Nanobody design against the transcriptional regulator PuuR

The target was PuuR, a helix-turn-helix transcriptional regulator from Bacillota; the sequence used may be just one domain of it. The binder was a 126-residue nanobody, numbered sequentially along its chain.

Target sequence: MVRFMRNEKLYQLRRERGLSQVKVASAVGITQSAYAMIERGQRYPRKETMKKLADYFGLTVDELFFK

Starting nanobody: EVQLQASGGGLVQAGGSLRLSCAASGRTSDIIFMAWFRQAPGKEREFVTAINWIGGRTSYTDSVKGRFTISRDNAKNTVYLEMNSLKPEDTAVYYCATLRLGGDVLIDSAKSYNYWGQGTQVTVSS

The predicted pose of the binder on its target:
């Protein structure tokens, strides 16, 4: 088993807006399972999906995934 | 066009320590992750640890957590693996790896990594 560091920015933005993982996943066209992996820091999706998530939360890709 | 050079392996007794280094050269500006994998004889290559190059977030396989520490020196384009409390089960060739983002990446999957160093042998005697 591997322990990942959660994407804290993504987690906090979702929680602050009262959104479920399912809701965010639906909004950007991925499965809840894929979103959960992204949020827990295991998965970095292809650039198109990173852009959709960043746009959804009003950030740049760098701000959301790499800073 | 990234080259990785792993070093620092050797023979140690159980309970001992080693420090591995992985230096990156070439087109290093786009490096996002550096990872260590290991391969014991007759086994598949397995994930050990990774570090996010910019944010410093780390991941560890459970069997090494608390004993191994990954760190980076961005100025030298180098990652280190401090291995403490070594066990015979840690005996393996240790490989460092990196990737450029473009596709879907699972940090703990060897298939996500595009660039691999030559391994360095770690042997832990009982």
């Amino acid at each position: 088993m591997v322990r990942f560091m959660r994407n804290e920015k993504l987690y906090q933005l979702r929680r602050e807006r009262g959104l479920s993982q399912v809701k965010v996943a639906s909004a950007v066209g991925i499965t809840q399972s894929a979103y959960a992996m992204i949020e827990r820091g295991q998965r970095y999706p292809r650039k198109e999906t990173m852009k959709k998530l960043a746009d959804y939360f009003g950030l740049t890709v760098d701000e959301l995934f790499f800073k | 066009e990234v080259q990785l050079q792993a070093s620092g392996g050797g023979l140690v007794q159980a309970g001992g320590s080693l420090r591995l280094s992985c230096a990156a050269s070439g087109r290093t500006s786009d490096i996002i992750f550096m990872a260590w994998f290991r391969q014991a004889p007759g086994k598949e290559r397995e994930f050990v640890t990774a570090i996010n190059w910019i944010g410093g977030r780390t991941s560890y396989t459970d069997s090494v957590k608390g004993r191994f520490t990954i760190s980076r020196d961005n100025a030298k384009n180098t990652v280190y693996l401090e291995m403490n409390s070594l066990k015979p089960e840690d005996t393996a060739v240790y490989y460092c790896a990196t990737l450029r983002l473009g596709g879907d990446v699972l940090i703990d999957s060897a298939k996500s990594y595009n660039y691999w160093g030559q391994g360095t042998q770690v042997t832990v005697s009982s």

The site combined the target's N-terminal stretch (Met1 to Asn7), the loop from Gly41 to Arg46, and helical residues including Lys47, Phe65 and Phe66. All structures and outcomes here were computed, with each design judged at its predicted interface, and none was measured. Each candidate was built on the baseline, meaning the best design so far, and compared with it. Edited residues always belong to the nanobody.

In the candidate with Asn52Phe in CDR2 and Gly103Tyr, Asp104Met and Val105Glu in CDR3, the predicted interaction with the target was greatly weakened. Asn52 had hydrogen-bonded to target Tyr44, Val105 had paired with that residue's backbone, and Asp104 had formed a salt bridge with target Arg43. Phenylalanine and methionine cannot replace those polar side-chain bonds, but the complex could not be modelled reliably and no single edit could be blamed.

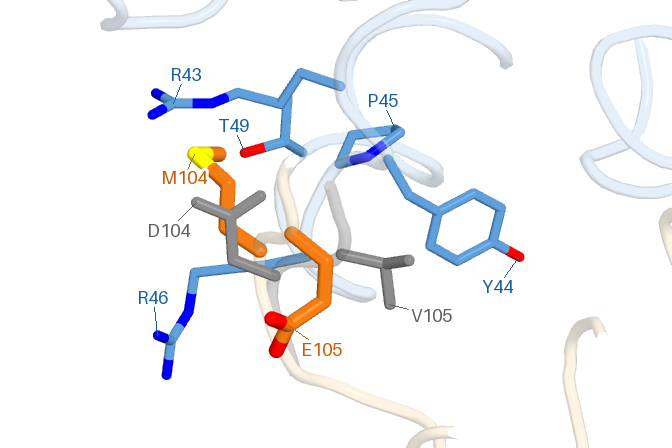
Asp104Met and Val105Glu near target Arg43, Tyr44 and Arg46, with old side chains in gray, new ones in orange and target residues in blue. Here and below, any dashes link polar atoms that lie close in one sampled model; the discussion ignores those that don't recur across predictions.

The combination of Arg57Trp, Ser59Lys, Asp104Tyr and Leu106Ile was predicted to bind far less tightly than the baseline. Arg57 in CDR2 had lain against target Met5 while hydrogen-bonding to Tyr44 and the Phe65 backbone, a reach that rigid tryptophan would struggle to copy. Ser59 had rested on target Phe4, and Leu106 on Gln42 and Arg43. No dependable binding pose emerged.

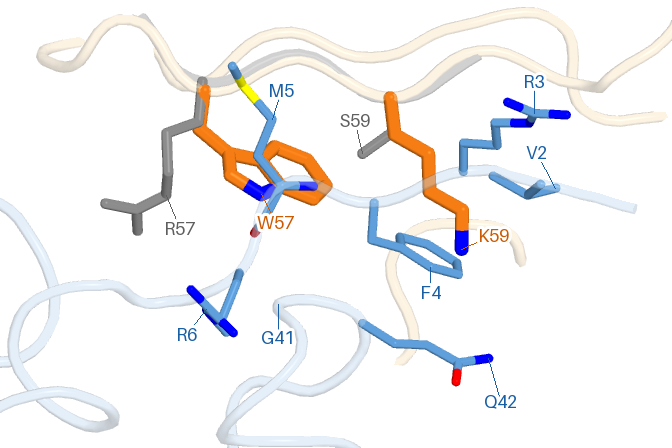
Arg57Trp and Ser59Lys near target Phe4 and Met5, with the variant laid onto the baseline's pose.

Introduced into the baseline, Asp104Ser and Asp108Leu produced a large loss in computed binding. Both removed an acid from CDR3: Asp104 had paired with target Arg43, while Asp108 had touched Val2 and Phe4 and hydrogen-bonded to Gln42. The variant's placement was uncertain, so the loss of those polar bonds was only a plausible cause.

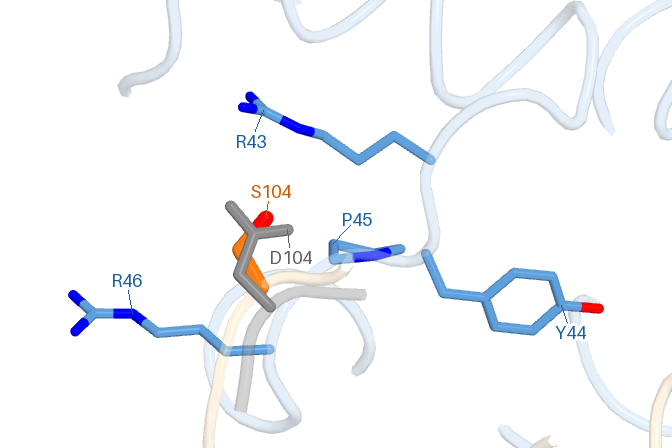
Asp104Ser near target Arg43 and Tyr44.

With Ser59Ala and Ile107Val, the modelled interaction was strengthened. Ala59 sat against target Phe4 as serine had. Val107 kept isoleucine's backbone bond to target Gln42 and its packing on Gln42 and Tyr44, and also met Phe4, although Leu106 lost touch with Gln42. Compact nonpolar side chains may suit the surface around the Phe4 ring. Both edits entered the baseline.

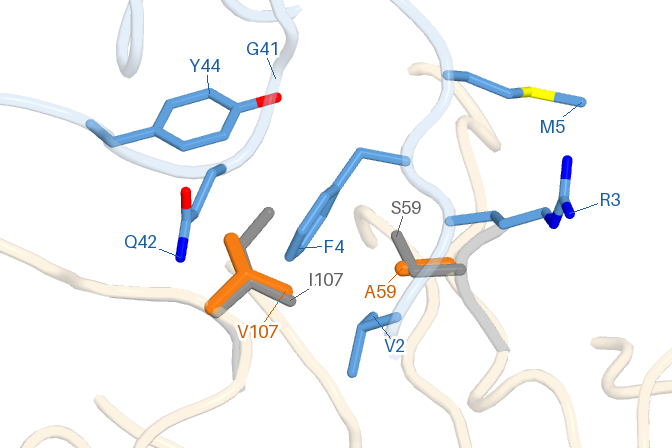
Ile107Val and Ser59Ala near target Phe4, Gln42 and Tyr44.

The Gly55Met and Leu101His candidate was expected to bind less tightly than the baseline. In CDR2, Met55 lay against target Phe65, Phe66 and Lys67 but gave up glycine's backbone bond to Phe66. In CDR3, Leu101 had grazed target Met50, whereas histidine found no lasting partner. The bonds from Arg57 to the target's Phe65 backbone and from Thr58 to its Met5 backbone also vanished, as did Asp104's packing on Arg43. The added bulk may have displaced CDR2.

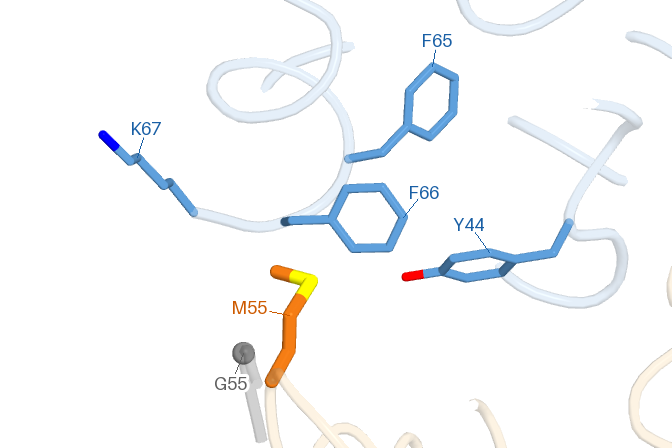
Gly55Met near target Phe65, Phe66 and Lys67.

Together, Phe33Tyr and Asp104Glu caused a large drop in predicted binding. Locally little changed: Tyr33 in CDR1 still lay on target Tyr44, and Glu104 kept the salt bridge to Arg43. However, Arg57 lost its hydrogen bonds to target Tyr44 and Phe65, and Val105 replaced Val107 against Tyr44. Conservative edits apparently could disturb contacts some way off, though neither was isolated here.

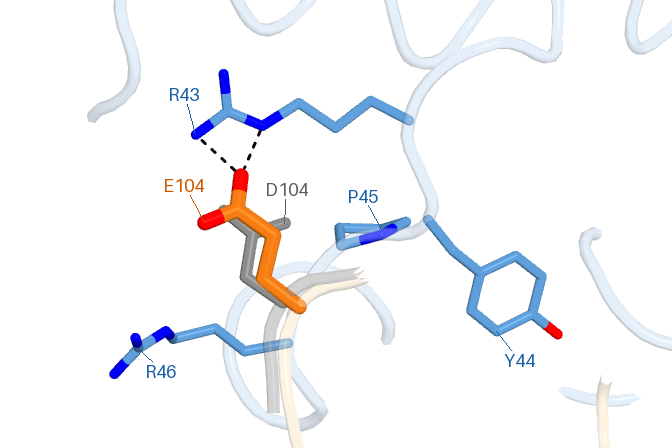
Asp104Glu near target Arg43 and Arg46.

In the Arg57Met and Val107Ser candidate, the computed interaction was much weakened. Methionine lacks the donors that arginine had offered target Tyr44 and Phe65, and serine lacks the nonpolar surface that valine had presented to Phe4 and Tyr44. Either loss could have mattered, as no trustworthy complex was obtained.

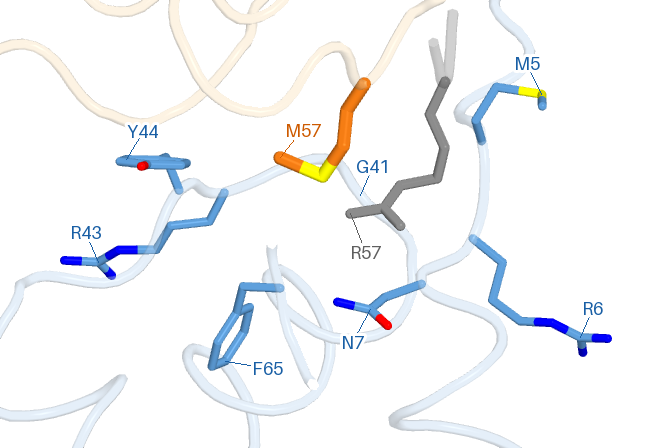
Arg57Met near target Met5, Tyr44 and Phe65.

Taken alone, Gly103Phe was predicted to bind less tightly than the baseline. Like glycine, the ring only brushed target Tyr44, Pro45 and Arg46, and neighbouring Asp104 stopped packing against Arg43. The larger residue seemed to unsettle this part of CDR3 without adding useful contact.

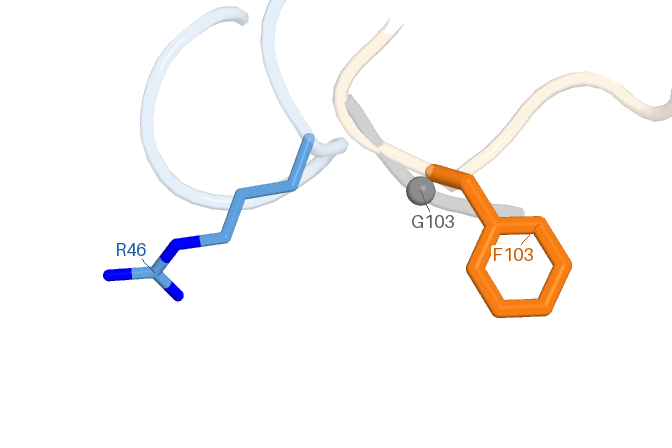
Gly103Phe near target Arg46.

Adding Gly55Trp and Ala59Gln to the baseline produced a large loss in modelled binding. Gly55 had made a backbone bond with target Phe66, and Ala59 had sat against Phe4. Both replacements were much bigger and may have crowded the CDR2 face, but the pose was too uncertain to show it.

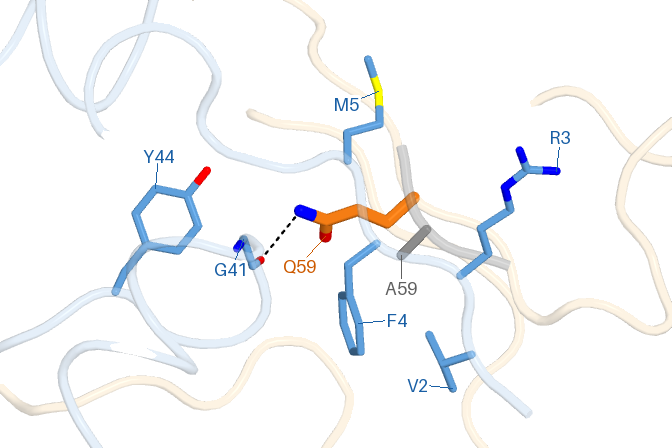
Ala59Gln near target Arg3, Phe4 and Met5.

In the Thr58Ile candidate, the predicted interaction was greatly strengthened. This CDR2 position kept its backbone bond to target Met5, and framework Tyr60 gained packing on Arg3. Meanwhile Asn52 lost its bond to target Tyr44, and Ile54 and Gly55 lost their contacts with Phe66. Isoleucine favors an extended backbone and may be a good neighbour for methionine, but the contacts did not explain so large a gain. The edit was carried forward.

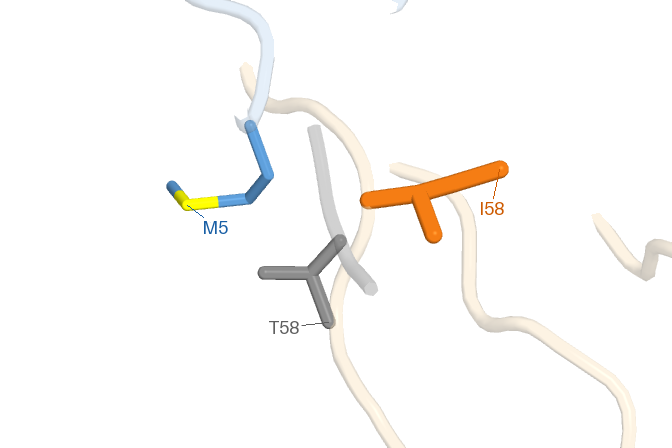
Thr58Ile beside target Met5.

The candidate with Ile32Leu, Phe33Tyr, Arg100Pro and Gly103Phe was expected to bind more tightly than the baseline. In CDR1, Leu32 kept the contact with target Phe66 and also reached Tyr44, while the new Tyr33 hydroxyl hydrogen-bonded to Tyr44. Ile54 returned to Phe66 and Arg57 engaged Met5 and Tyr44, although Ile58 lost its backbone bond to Met5 and Asp62 its packing on Arg3. Position 100 had no stable target contact before or after, and Phe103 remained peripheral.

Fuller enclosure of target Tyr44 may explain the gain, but no edit could be credited alone. Phe33Tyr and Gly103Phe had both appeared in poorer candidates, so their effects may depend on their neighbours. All four edits joined the baseline.

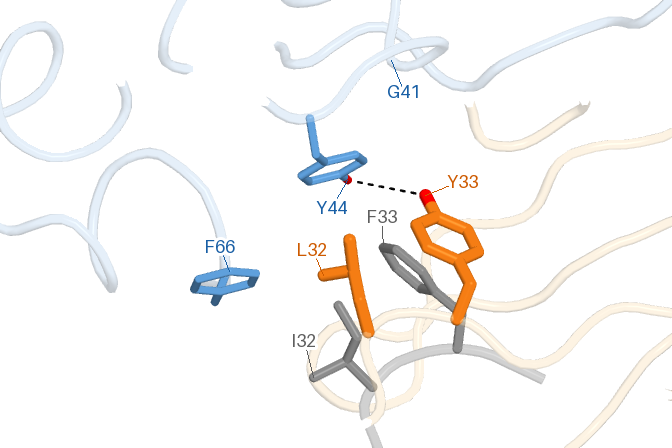
Phe33Tyr and Ile32Leu near target Tyr44 and Phe66.

Introduced together, Ile54Val, Arg57Leu, Asp104Gln and Leu106Asp produced a large loss in computed binding. They shortened the side chain on target Phe66, removed Arg57's donors, neutralized the partner of Arg43 and put a charge where leucine had packed on that arginine. With no reliable pose, these effects could not be separated.

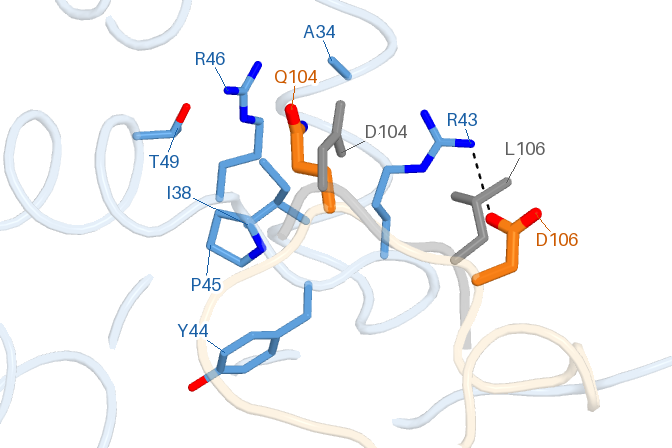
Asp104Gln and Leu106Asp near target Arg43 and Tyr44.

With Leu32Phe and Asp108Gly, the modelled interaction was severely weakened. Phe32 still met target Phe66 but no longer Tyr44. Gly108 only skimmed target Phe4, losing aspartate's contact with Val2 and its bond to Gln42. Tyr33 and Arg57 also lost their bonds to Tyr44, and Arg57 left Met5. The pair appeared to loosen the hold on both Tyr44 and the N-terminal strand.

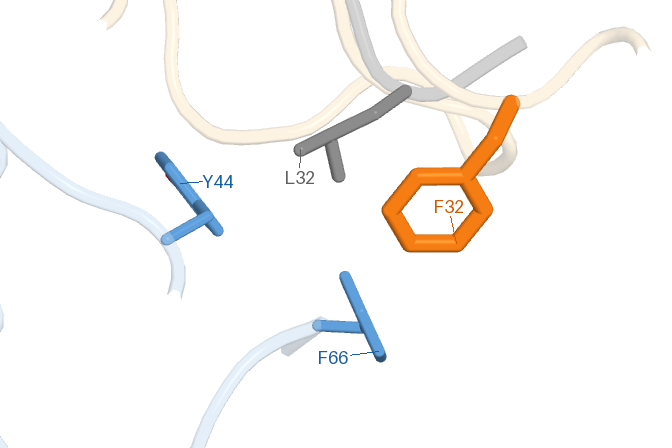
Leu32Phe near target Tyr44 and Phe66.

On its own, Val107Thr was predicted to bind far less tightly than the baseline. Valine had nestled among target Phe4, Gln42 and Tyr44. Threonine has nearly the same shape but swaps a methyl for a hydroxyl, which is costly to bury without a partner. That suggested a need for nonpolar character here, although the complex could not be placed with confidence.

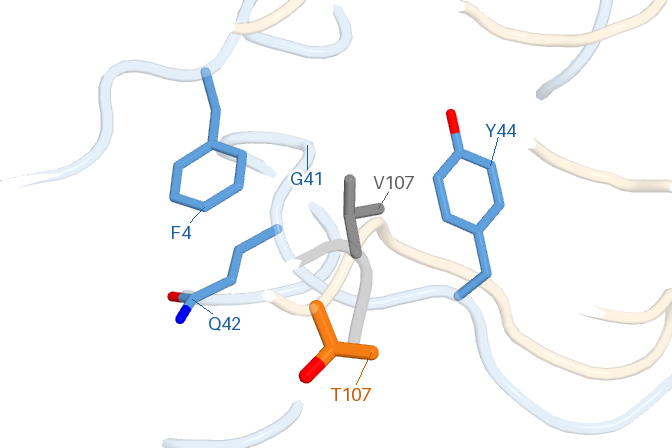
Val107Thr near target Phe4, Gln42 and Tyr44, with the variant laid onto the baseline's pose.

Placed in the baseline, Val105Glu and Leu106Arg produced a steep fall in predicted binding. Val105 had paired with the target's Tyr44 backbone, and Leu106 had lain along Arg43. An arginine there might repel Arg43, and two new charges might disrupt the backbone pairing, but no credible pose was available to check.

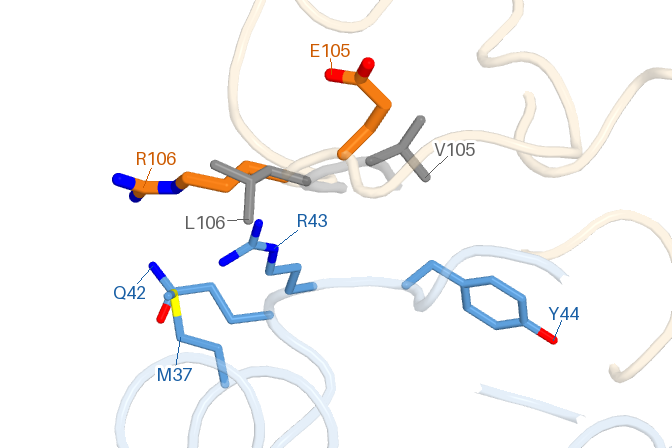
Val105Glu and Leu106Arg near target Gln42, Arg43 and Tyr44.

In the candidate with Leu32Tyr, Tyr33Lys, Val105Ile and Asp108Glu, the computed interaction was greatly weakened. The first three positions had all contacted target Tyr44, and lysine removed the ring that had packed against it. The longer Glu108 may also have fitted poorly beside target Gln42. The binding geometry remained unresolved.

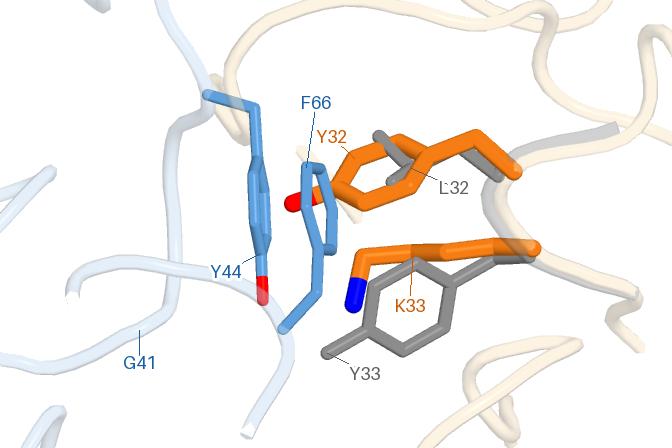
Leu32Tyr and Tyr33Lys near target Tyr44 and Phe66, with the variant laid onto the baseline's pose.

Taken alone, Val107Ala was expected to bind much less tightly than the baseline. Alanine kept the backbone bond to target Gln42 but lost the packing on Phe4, Gln42 and Tyr44. Alongside the threonine result, this implied that the position needed enough bulk to fill the space as well as a nonpolar surface.

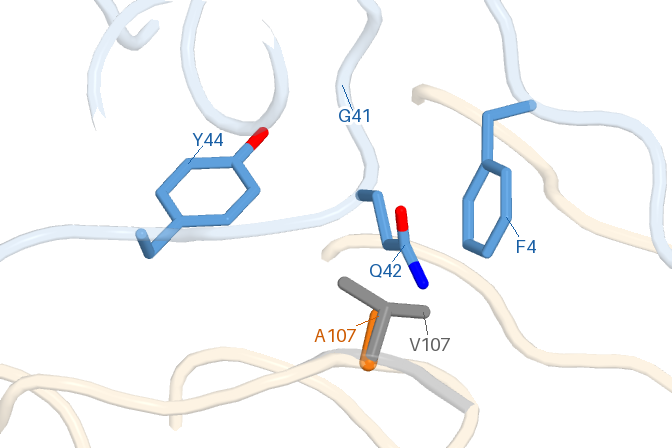
Val107Ala near target Phe4, Gln42 and Tyr44.

Introduced into the baseline, Gly102Lys and Val105Asp produced a large loss in modelled binding. Both CDR3 positions had made backbone bonds, Gly102 with target Lys47 and Val105 with Tyr44. Lysine would bring a like charge near Lys47, and aspartate is poorly suited to extended backbones. These remained conjectures, since the complex was not predicted with any certainty.

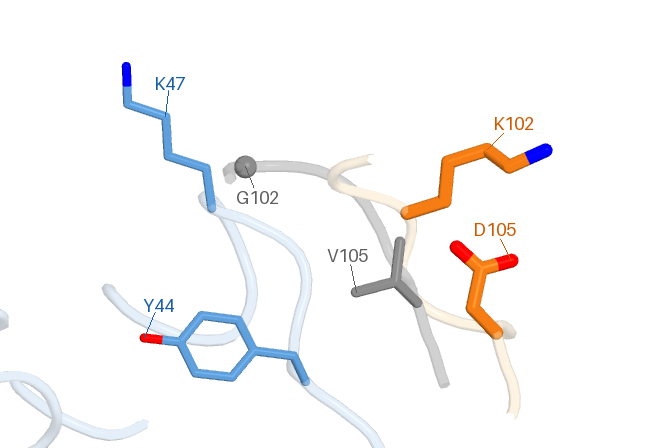
Val105Asp and Gly102Lys near target Tyr44 and Lys47.

The best design overall carried Ile32Leu, Phe33Tyr, Thr58Ile, Ser59Ala, Arg100Pro, Gly103Phe and Ile107Val. It was predicted to bind far better than the starting nanobody, with a confidently modelled interface in which Ile58 packed against target Met5.

Final nanobody: EVQLQASGGGLVQAGGSLRLSCAASGRTSDILYMAWFRQAPGKEREFVTAINWIGGRIAYTDSVKGRFTISRDNAKNTVYLEMNSLKPEDTAVYYCATLPLGFDVLVDSAKSYNYWGQGTQVTVSS

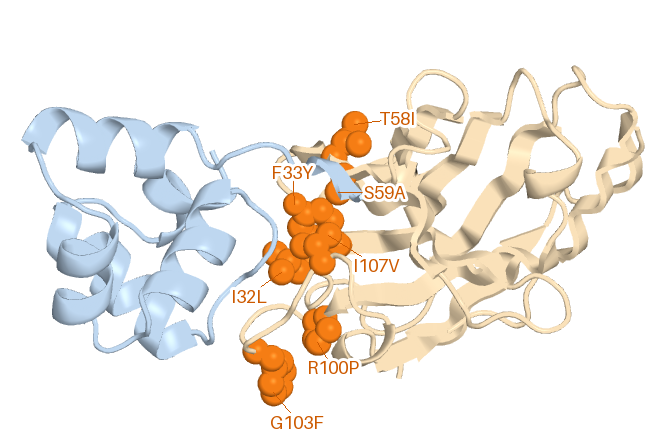
The whole final complex, with the target in pale blue, the nanobody in pale orange and side chains that differ from the start as orange spheres.

Overall, the predictions favored a binder that surrounded target Tyr44, with Leu32 and Val107 packing against it, Tyr33 and Arg57 hydrogen-bonding to it, and Val105 pairing with its backbone. Position 107 had the clearest requirement, a branched nonpolar side chain between target Phe4 and Tyr44. Along the target's N-terminal stretch, the favored residues were isoleucine at 58, which gave a large gain by itself, and a small side chain at 59, with framework Phe47, Tyr60 and Asp62 holding Met1 to Arg3. Target Phe66 was met by aliphatic side chains at 32, 54 and 101.

The predictions also favored keeping Arg57, Asp104 opposite target Arg43, and Asp108 beside target Gln42. Every candidate that replaced one of them fared much worse, though always with other edits present. The same caveat applied to avoiding bulky residues at 55 and 59 and new charges at 102, 105 and 106. The most direct evidence was against making position 107 polar or shrinking it below valine.